Substitutions in a minibinder against a DUF473 domain-containing protein

The target, a DUF473 domain-containing protein from Methanococcaceae: MKALALTGVGPYAISEIVKNHVKTLSLKNICNLLALESSNVGDFLFITNVSKEDVISGTEGLIVQVKNISINNQNGYSRSCDEIESIVGKVQVELLGYASCSNVVETGLMDPSVVILKAKSVYEL

The starting design, an 81-residue minibinder: HREVIREFERRLRRLSPGATVRFRVYEYRPGTWHAEVVVRRRDRVVLRFRYRLLEGDDVELVLYLLFRLAKRRLRRWRRAQ

Co-folded model of the target and the binder:
């Protein structure tokens, strides 16, 4: 199974997905934003706390289904003096199961620079 | 980055004839860099996306994200007309 990856996702966010089965993530990292931009509602994503460069065969994570996506200019939830509008990607996901990465496939530079994972096992709930 | 910017500007102008399209990478304040795309029609901004560059970001990849977002919005706007 091939899926785009969200990498470097915080362990608390992952635990909330596991606990509640549904969560909306807020993402600002360029690689994750490109994964969202390349995704549609109903698509599957692989979610891991491992950073993009550290994803290898055997990396474990969640398989989720996209329920909603938006990428817009926003200040986000962090504020400081002179905070201005910047892109935030929001994705609502539903837990489908657990997987490990069996292979990492990258596309060319002009395509999204996201890690495409081939999961060894996928659970459908 | 000028070559990438010119190509993305050209491609977006094809989707919105008569529009001005500008990509910029600029220092907003010392140590804080932004990448931005703005599309104007009849001197009115019809879309704007801004990304705060983080250390280690691939600037051309960020410009590509901005291009993709702008392209999707212009296609949607065009279909709604």

The site on the target combines a helical face bearing Ile30, Leu33, Leu34 and Glu37, strands bearing Ile71, Asn73 and Ile87, and a loop from Met110 to Pro112. The binder lays its second helix across the helical face and pairs its third strand with the target's backbone at Ile87. All structures and binding effects here come from computation, and none has been measured. Each mutant is compared with its parent, the best design up to that point, and substitutions always refer to the binder.

The first mutant carries p.Asp57Gln and p.Leu61Phe, and its predicted affinity is lower. Loop residue 57 only grazes the target's Ile30 in either form. In the second helix, Leu61 rests on the target's Ile30 and Leu34, and phenylalanine extends this to Cys31 and Met110. However, the third strand loses its backbone hydrogen bonds to the target's Asn73 and Ile87. The bulkier ring may push the binder out of alignment, though the two substitutions cannot be separated.

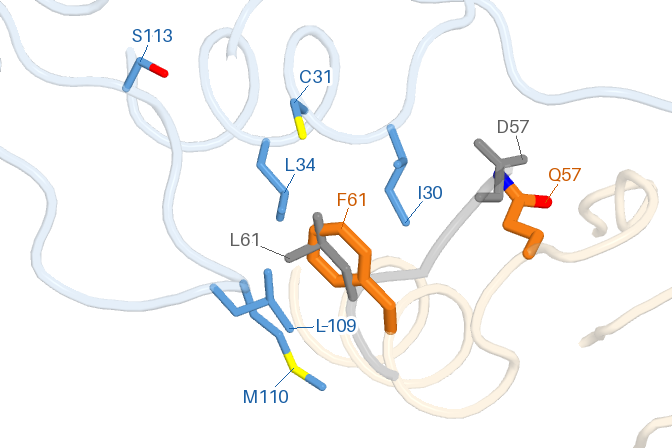
Substitutions p.Leu61Phe and p.Asp57Gln near target Ile30, Leu34 and Met110, with old side chains gray, new ones orange and target residues blue. Only one of the repeated predictions is pictured each time, with dashes for its possible hydrogen bonds; the text goes by what most predictions agree on, which may be fewer bonds.

With p.Arg68Lys alone, predicted affinity is essentially unchanged. Arg68, in the second helix, lies against the target's Glu37 and forms a salt bridge with it. Lysine does the same and adds a hydrogen bond to Ser38, so either long, positive side chain seems to serve. The parent is retained.

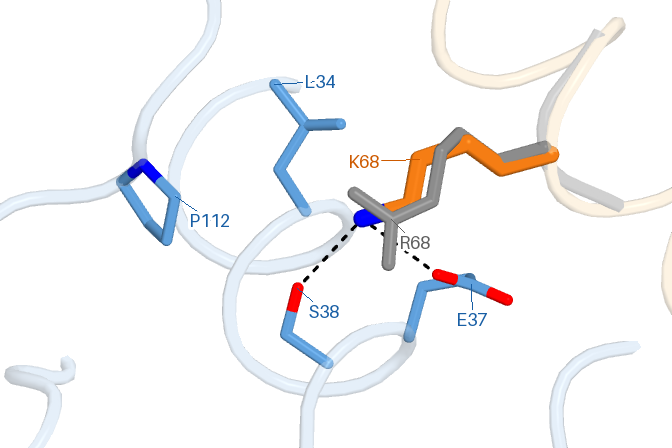
Substitution p.Arg68Lys near target Glu37 and Ser38.

The p.Leu66Gln mutant is predicted to bind far worse. Leu66, also in the second helix, only brushes the target's Ile87, and with glutamine no reliable binding arrangement emerges. So faint a contact does not explain the loss. The leucine may instead support the binder's own hydrophobic core.

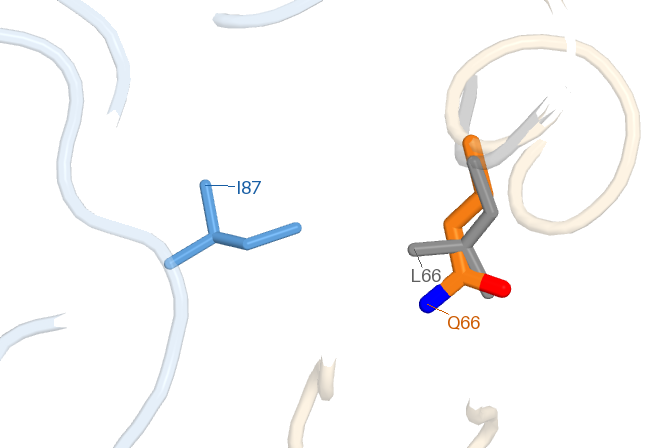
Substitution p.Leu66Gln, overlaid on the parent's pose, near target Ile87.

At the same position, p.Leu66Ala is computed to be strongly unfavorable. Alanine makes no lasting contact with the target, and the binder shifts on the site. Since a polar and a small replacement both fare poorly, the position probably needs hydrophobic bulk to hold the helix in place.

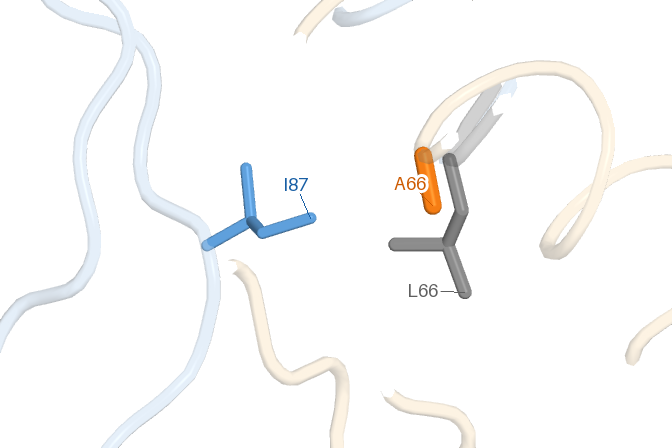
Substitution p.Leu66Ala near target Ile87.

Combining p.Arg52Tyr, p.Leu61Ala and p.Leu69Phe sharply decreases predicted affinity. In the parent, Arg52 of the third strand skims the target's Ser86, Leu61 covers Ile30 and Leu34, and Leu69 of the second helix fits against Glu37, Ile71 and Ile87. The mutant cannot be placed with confidence. A rigid ring at 69 could crowd that spot, but no single substitution can be blamed.

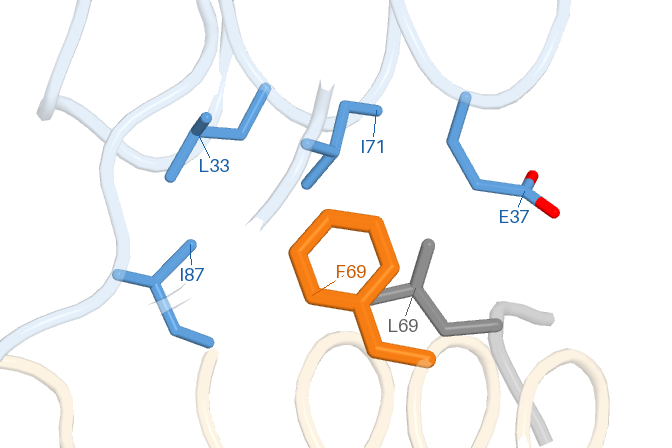
Substitution p.Leu69Phe near target Glu37, Ile71 and Ile87.

For p.Arg50Lys with p.Asp58Leu, predicted binding is stronger. Residue 50, in the third strand, hydrogen bonds through its backbone to the target's Asn73 and Ile87, both before and after. Loop residue Asp58 lightly touches the target's Leu109, whereas leucine has no persistent partner, and the binder's Tyr51 stops packing against Ile30. These contacts do not account for the gain. Both substitutions are carried forward in the new parent.

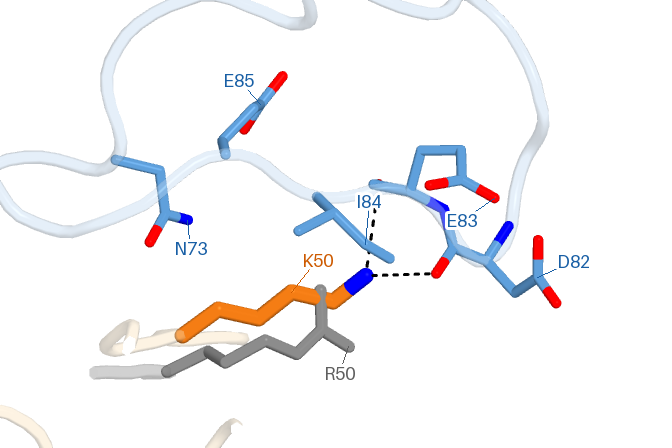
Substitution p.Arg50Lys near target Asn73 and the stretch from Asp82 to Glu85.

Predicted affinity decreases with p.Glu60Phe, p.Arg68Asn and p.Leu69Met, all in the second helix. Phe60 packs against the target's Met110, which glutamate hardly reached. The short, neutral Asn68 still touches the target's Glu37 but cannot form the salt bridge, and Met69 keeps Ile71 and Ile87 while leaving Glu37. The third strand also loses its backbone pairing with Ile87. Together, these losses plausibly outweigh the added hydrophobic contact.

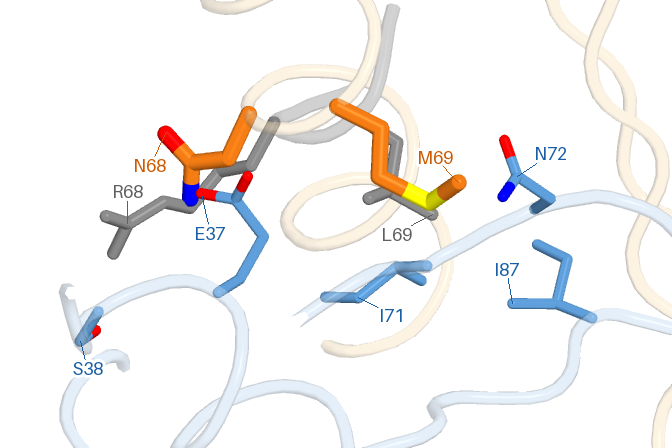
Substitutions p.Leu69Met and p.Arg68Asn near target Glu37, Ile71 and Ile87.

A mutant with p.Lys50Met, p.Arg72Tyr and p.Arg73Gln has much lower predicted affinity. In the parent, Lys50 makes the strand's backbone bonds. Further along the second helix, Arg72 binds the target's Glu37 through a salt bridge and a hydrogen bond to its backbone, while Arg73 hydrogen bonds to the target's Ile71 and Asn72. The mutant has no dependable pose. Removing three positive charges beside an acidic surface is a likely cause, although their shares are unknown.

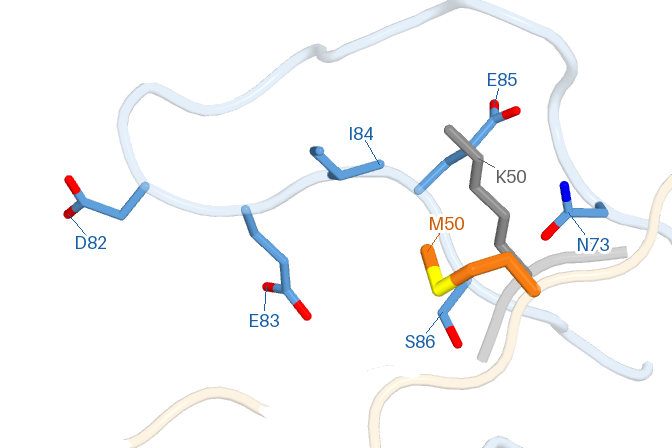
Substitution p.Lys50Met near target Asn73 and the stretch from Asp82 to Ser86.

The set p.Glu7Asp, p.Leu61Ser and p.Arg68Lys increases predicted affinity. Residue 7, in the first helix, has no stable target contact in either form. Serine at 61 only grazes the target's Ile30, Leu34 and Met110, where leucine packed, and the binder's Asp57 now settles against Ile30. Lys68 keeps the Glu37 salt bridge and adds a hydrogen bond to Ser38. Because p.Arg68Lys was neutral in an earlier parent, a closer fit around the small serine is an appealing but unproven explanation. All three substitutions join the parent.

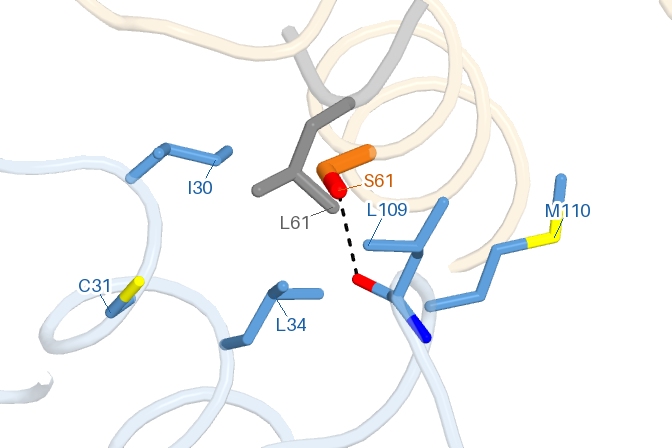
Substitution p.Leu61Ser near target Ile30, Leu34 and Met110.

With p.Phe49Tyr, p.Ser61Gln and p.Val62Met, predicted binding is much weaker. Phe49, in the third strand, lies on the target's Ile87, whereas tyrosine leaves it and only brushes Asn73. Gln61 packs against the target's Ile30 and hydrogen bonds to the backbone of Leu109, and Met62 contacts Ile30 as valine did. The strand loses its pairing with Ile87, and the binder's Tyr51 leaves Leu33. The three larger side chains may jointly pry the surfaces apart.

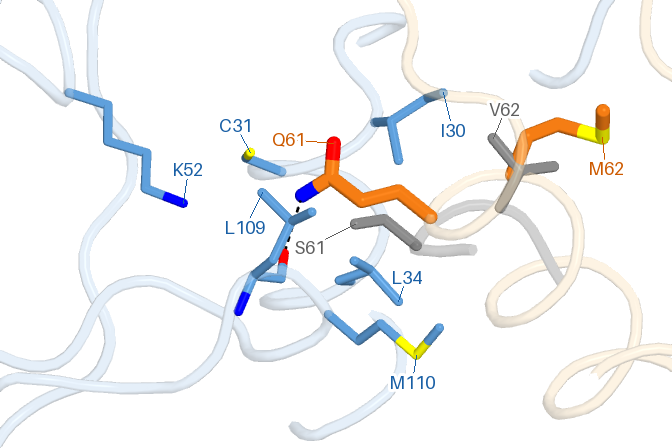
Substitutions p.Ser61Gln and p.Val62Met near target Ile30, Leu34 and Leu109.

On its own, p.Tyr64Leu is computed to be favorable. Tyr64, in the second helix, lies on the target's Leu34 and Met110. Leucine keeps both and also contacts Asp111. Nearby, the binder's Glu60 comes to rest on Met110, and Lys68 trades its Glu37 salt bridge and Ser38 hydrogen bond for a salt bridge with Asp111. The smaller hydrophobic side chain probably lets the helix sit closer to this target loop. The mutant becomes the parent.

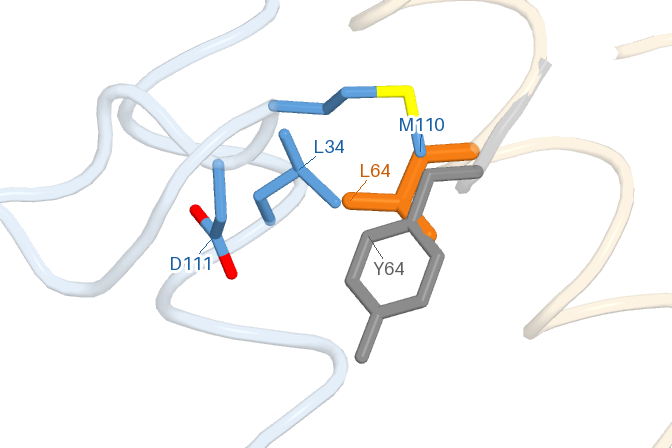
Substitution p.Tyr64Leu near target Leu34, Met110 and Asp111.

Together, p.Tyr28Lys, p.Tyr51Asn and p.Arg52Pro leave predicted affinity about level. In the first strand, Tyr28 hardly touches the target's Ile84, while lysine hydrogen bonds to the backbone of Glu83. Asn51 gives up tyrosine's contacts with the target's Ile30 and Leu33, but still packs against Ile87 and now hydrogen bonds to its backbone, as the binder's Lys50 ceases to. Pro52 rests on the target's Ser86 in place of arginine's backbone hydrogen bond. Gains and losses appear to cancel, and the parent stays.

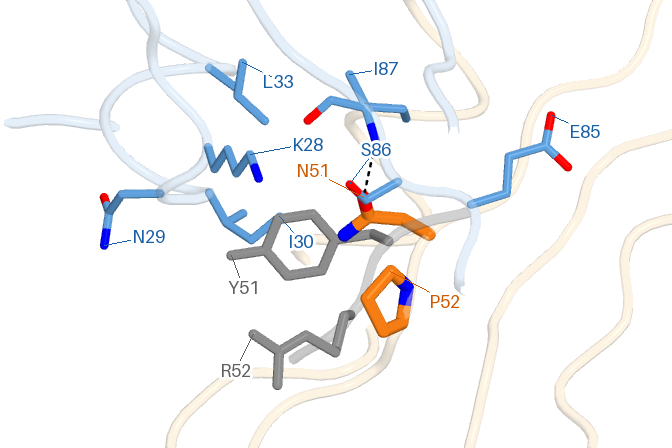
Substitutions p.Tyr51Asn and p.Arg52Pro near target Ile30, Leu33, Ser86 and Ile87.

The mutant bearing p.Arg29Ile, p.Arg48Gln and p.Tyr51Trp is predicted to bind far worse. The two strand arginines only skim the target, Arg29 at Ile84 and Arg48 at Asn73 and Glu85, and their replacements touch even less. Trp51 packs against the target's Ile30, Leu33 and Ile87 but lacks tyrosine's hydrogen bond to the Ile30 backbone. The strand also loses its bonds to Ser86 and Ile87. The large indole may wedge it away, and the loss of positive charge could contribute.

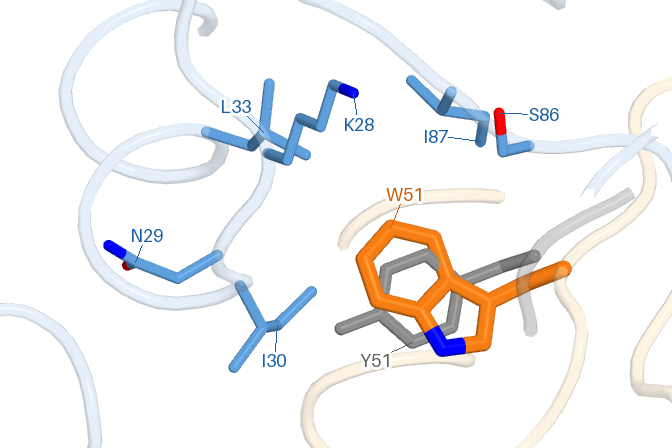
Substitution p.Tyr51Trp near target Ile30, Leu33 and Ile87.

Predicted binding hardly changes with p.His34Asn. The binder's His34, in the second strand, is only marginally in contact with the target's Glu83, and asparagine has no regular partner. The position seems peripheral, and the substitution is not kept.

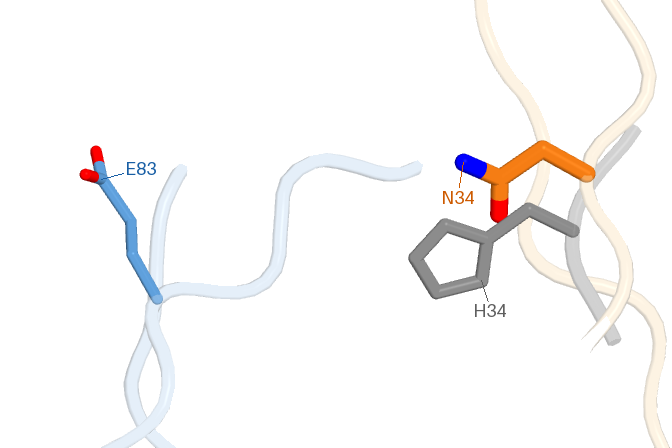
Substitution p.His34Asn near target Glu83.

Pairing p.Val4Ile with p.Ser61Asp gives lower predicted affinity. Val4, in the first helix, just reaches the target's Met110, and isoleucine makes no consistent contact. In this parent, Ser61 hydrogen bonds to the Met110 backbone and packs against the target's Pro112. Aspartate loses both and lies on Leu34 instead, while the binder's Leu64 and Lys68 lose hold of Asp111. A negative charge probably suits neither the hydrophobic patch nor the nearby acid, though its effect is not isolated.

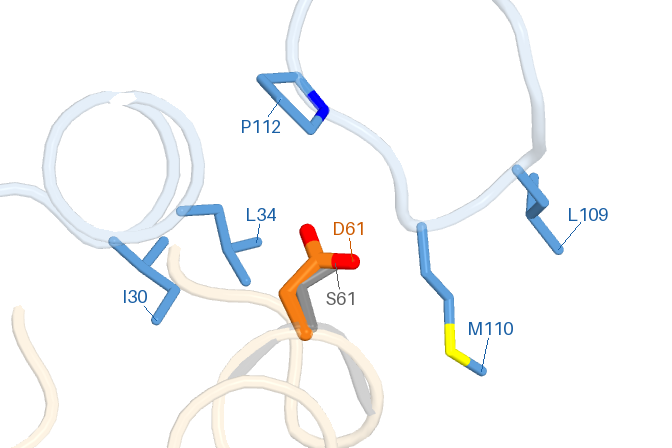
Substitution p.Ser61Asp near target Leu34, Met110 and Pro112.

The single substitution p.Leu65Val greatly decreases predicted affinity. From the middle of the second helix, Leu65 spans the target's Ile30, Leu33, Leu34 and Glu37. Valine reaches only Ile30 and Leu34, and the binder's Tyr51, Leu54 and Asp57 lose contacts around the target's Asn29 and Ile30. Valine is shorter and less suited to a helix, so it probably leaves the center of the interface underfilled.

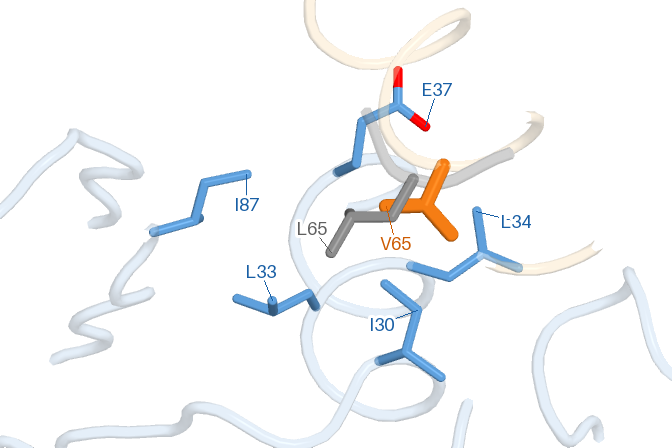
Substitution p.Leu65Val near target Ile30, Leu33, Leu34 and Glu37.

For p.Arg29Tyr, predicted affinity is much the same. The binder's Arg29 grazes the target's Ile84, whereas tyrosine packs against Asp82 and hydrogen bonds to it. Elsewhere, the binder's Tyr51 loses its bond to the Ile30 backbone and Leu54 leaves the target's Asn29. The new contact at the rim brings no net benefit, so the parent remains.

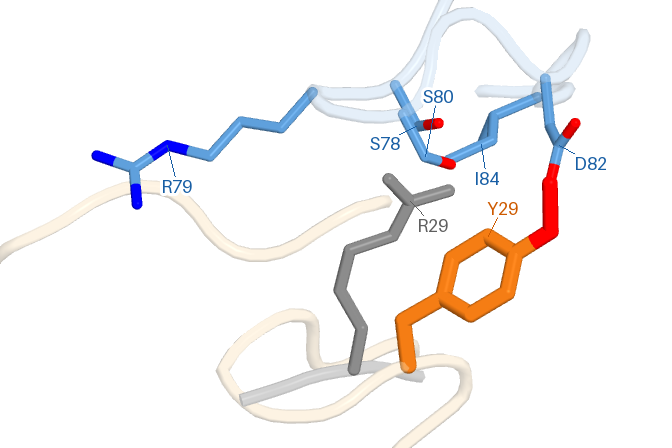
Substitution p.Arg29Tyr near target Asp82 and Ile84.

The combination of p.Tyr28Val, p.Leu65Asn and p.Leu69Val is computed to be highly unfavorable. In the parent, Tyr28 is barely involved, Leu65 covers the target's helical face, and Leu69 contacts Glu37 and Ile71. No trustworthy arrangement emerges for the mutant. A short, polar residue at 65 is a likely contributor, given that even valine fell short there, but the other substitutions may add to the loss.

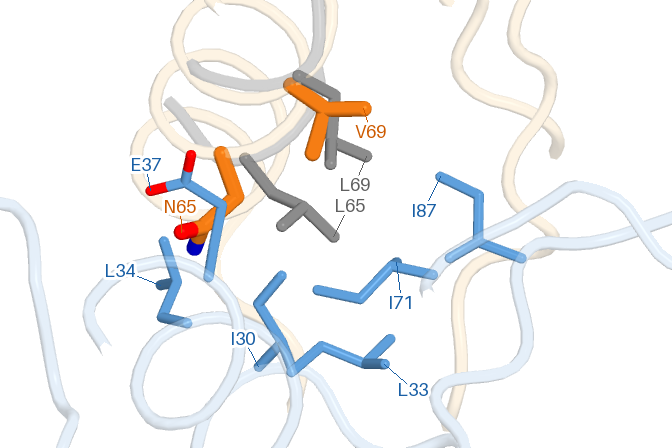
Substitutions p.Leu65Asn and p.Leu69Val, overlaid on the parent's pose, near target Leu33, Leu34, Glu37 and Ile71.

The best design overall carries p.Glu7Asp, p.Arg50Lys, p.Asp58Leu, p.Leu61Ser, p.Tyr64Leu and p.Arg68Lys. It is predicted to bind far better than the starting design, and its interface is modelled with confidence.

Its sequence: HREVIRDFERRLRRLSPGATVRFRVYEYRPGTWHAEVVVRRRDRVVLRFKYRLLEGDLVESVLLLLFKLAKRRLRRWRRAQ

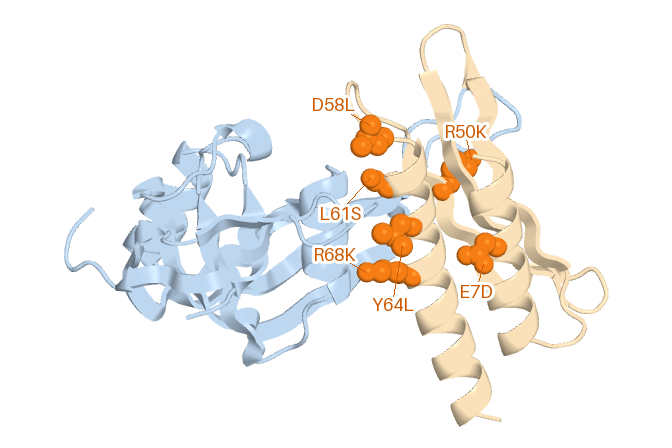
The final complex, with the target pale blue, the binder pale orange and side chains that differ from the start as orange spheres.

For this target, the predictions favor a leucine-rich helix on the patch formed by Ile30, Leu33 and Leu34. The clearest evidence supports leucine at binder position 65 in the center, at 64 toward the target's Met110 loop, and at 66, probably for internal support. Evidence from combined substitutions also supports keeping Leu69, a small neutral serine at 61, and positive side chains at 68 and 72 facing the target's Asp111 and Glu37.

The predictions also favor backbone hydrogen bonding from the binder's third strand to the target's Ile87, with Phe49 and Tyr51 packed alongside, although position 51 tolerates asparagine in one combination. They disfavor shrinking residues 65 or 66 or making them polar. Less certainly, they disfavor a larger or acidic replacement at 61, tryptophan at 51, and removing positive charges near Glu37. Extra contacts are not enough in themselves, and the changes tried singly at rim positions 29 and 34 make little predicted difference.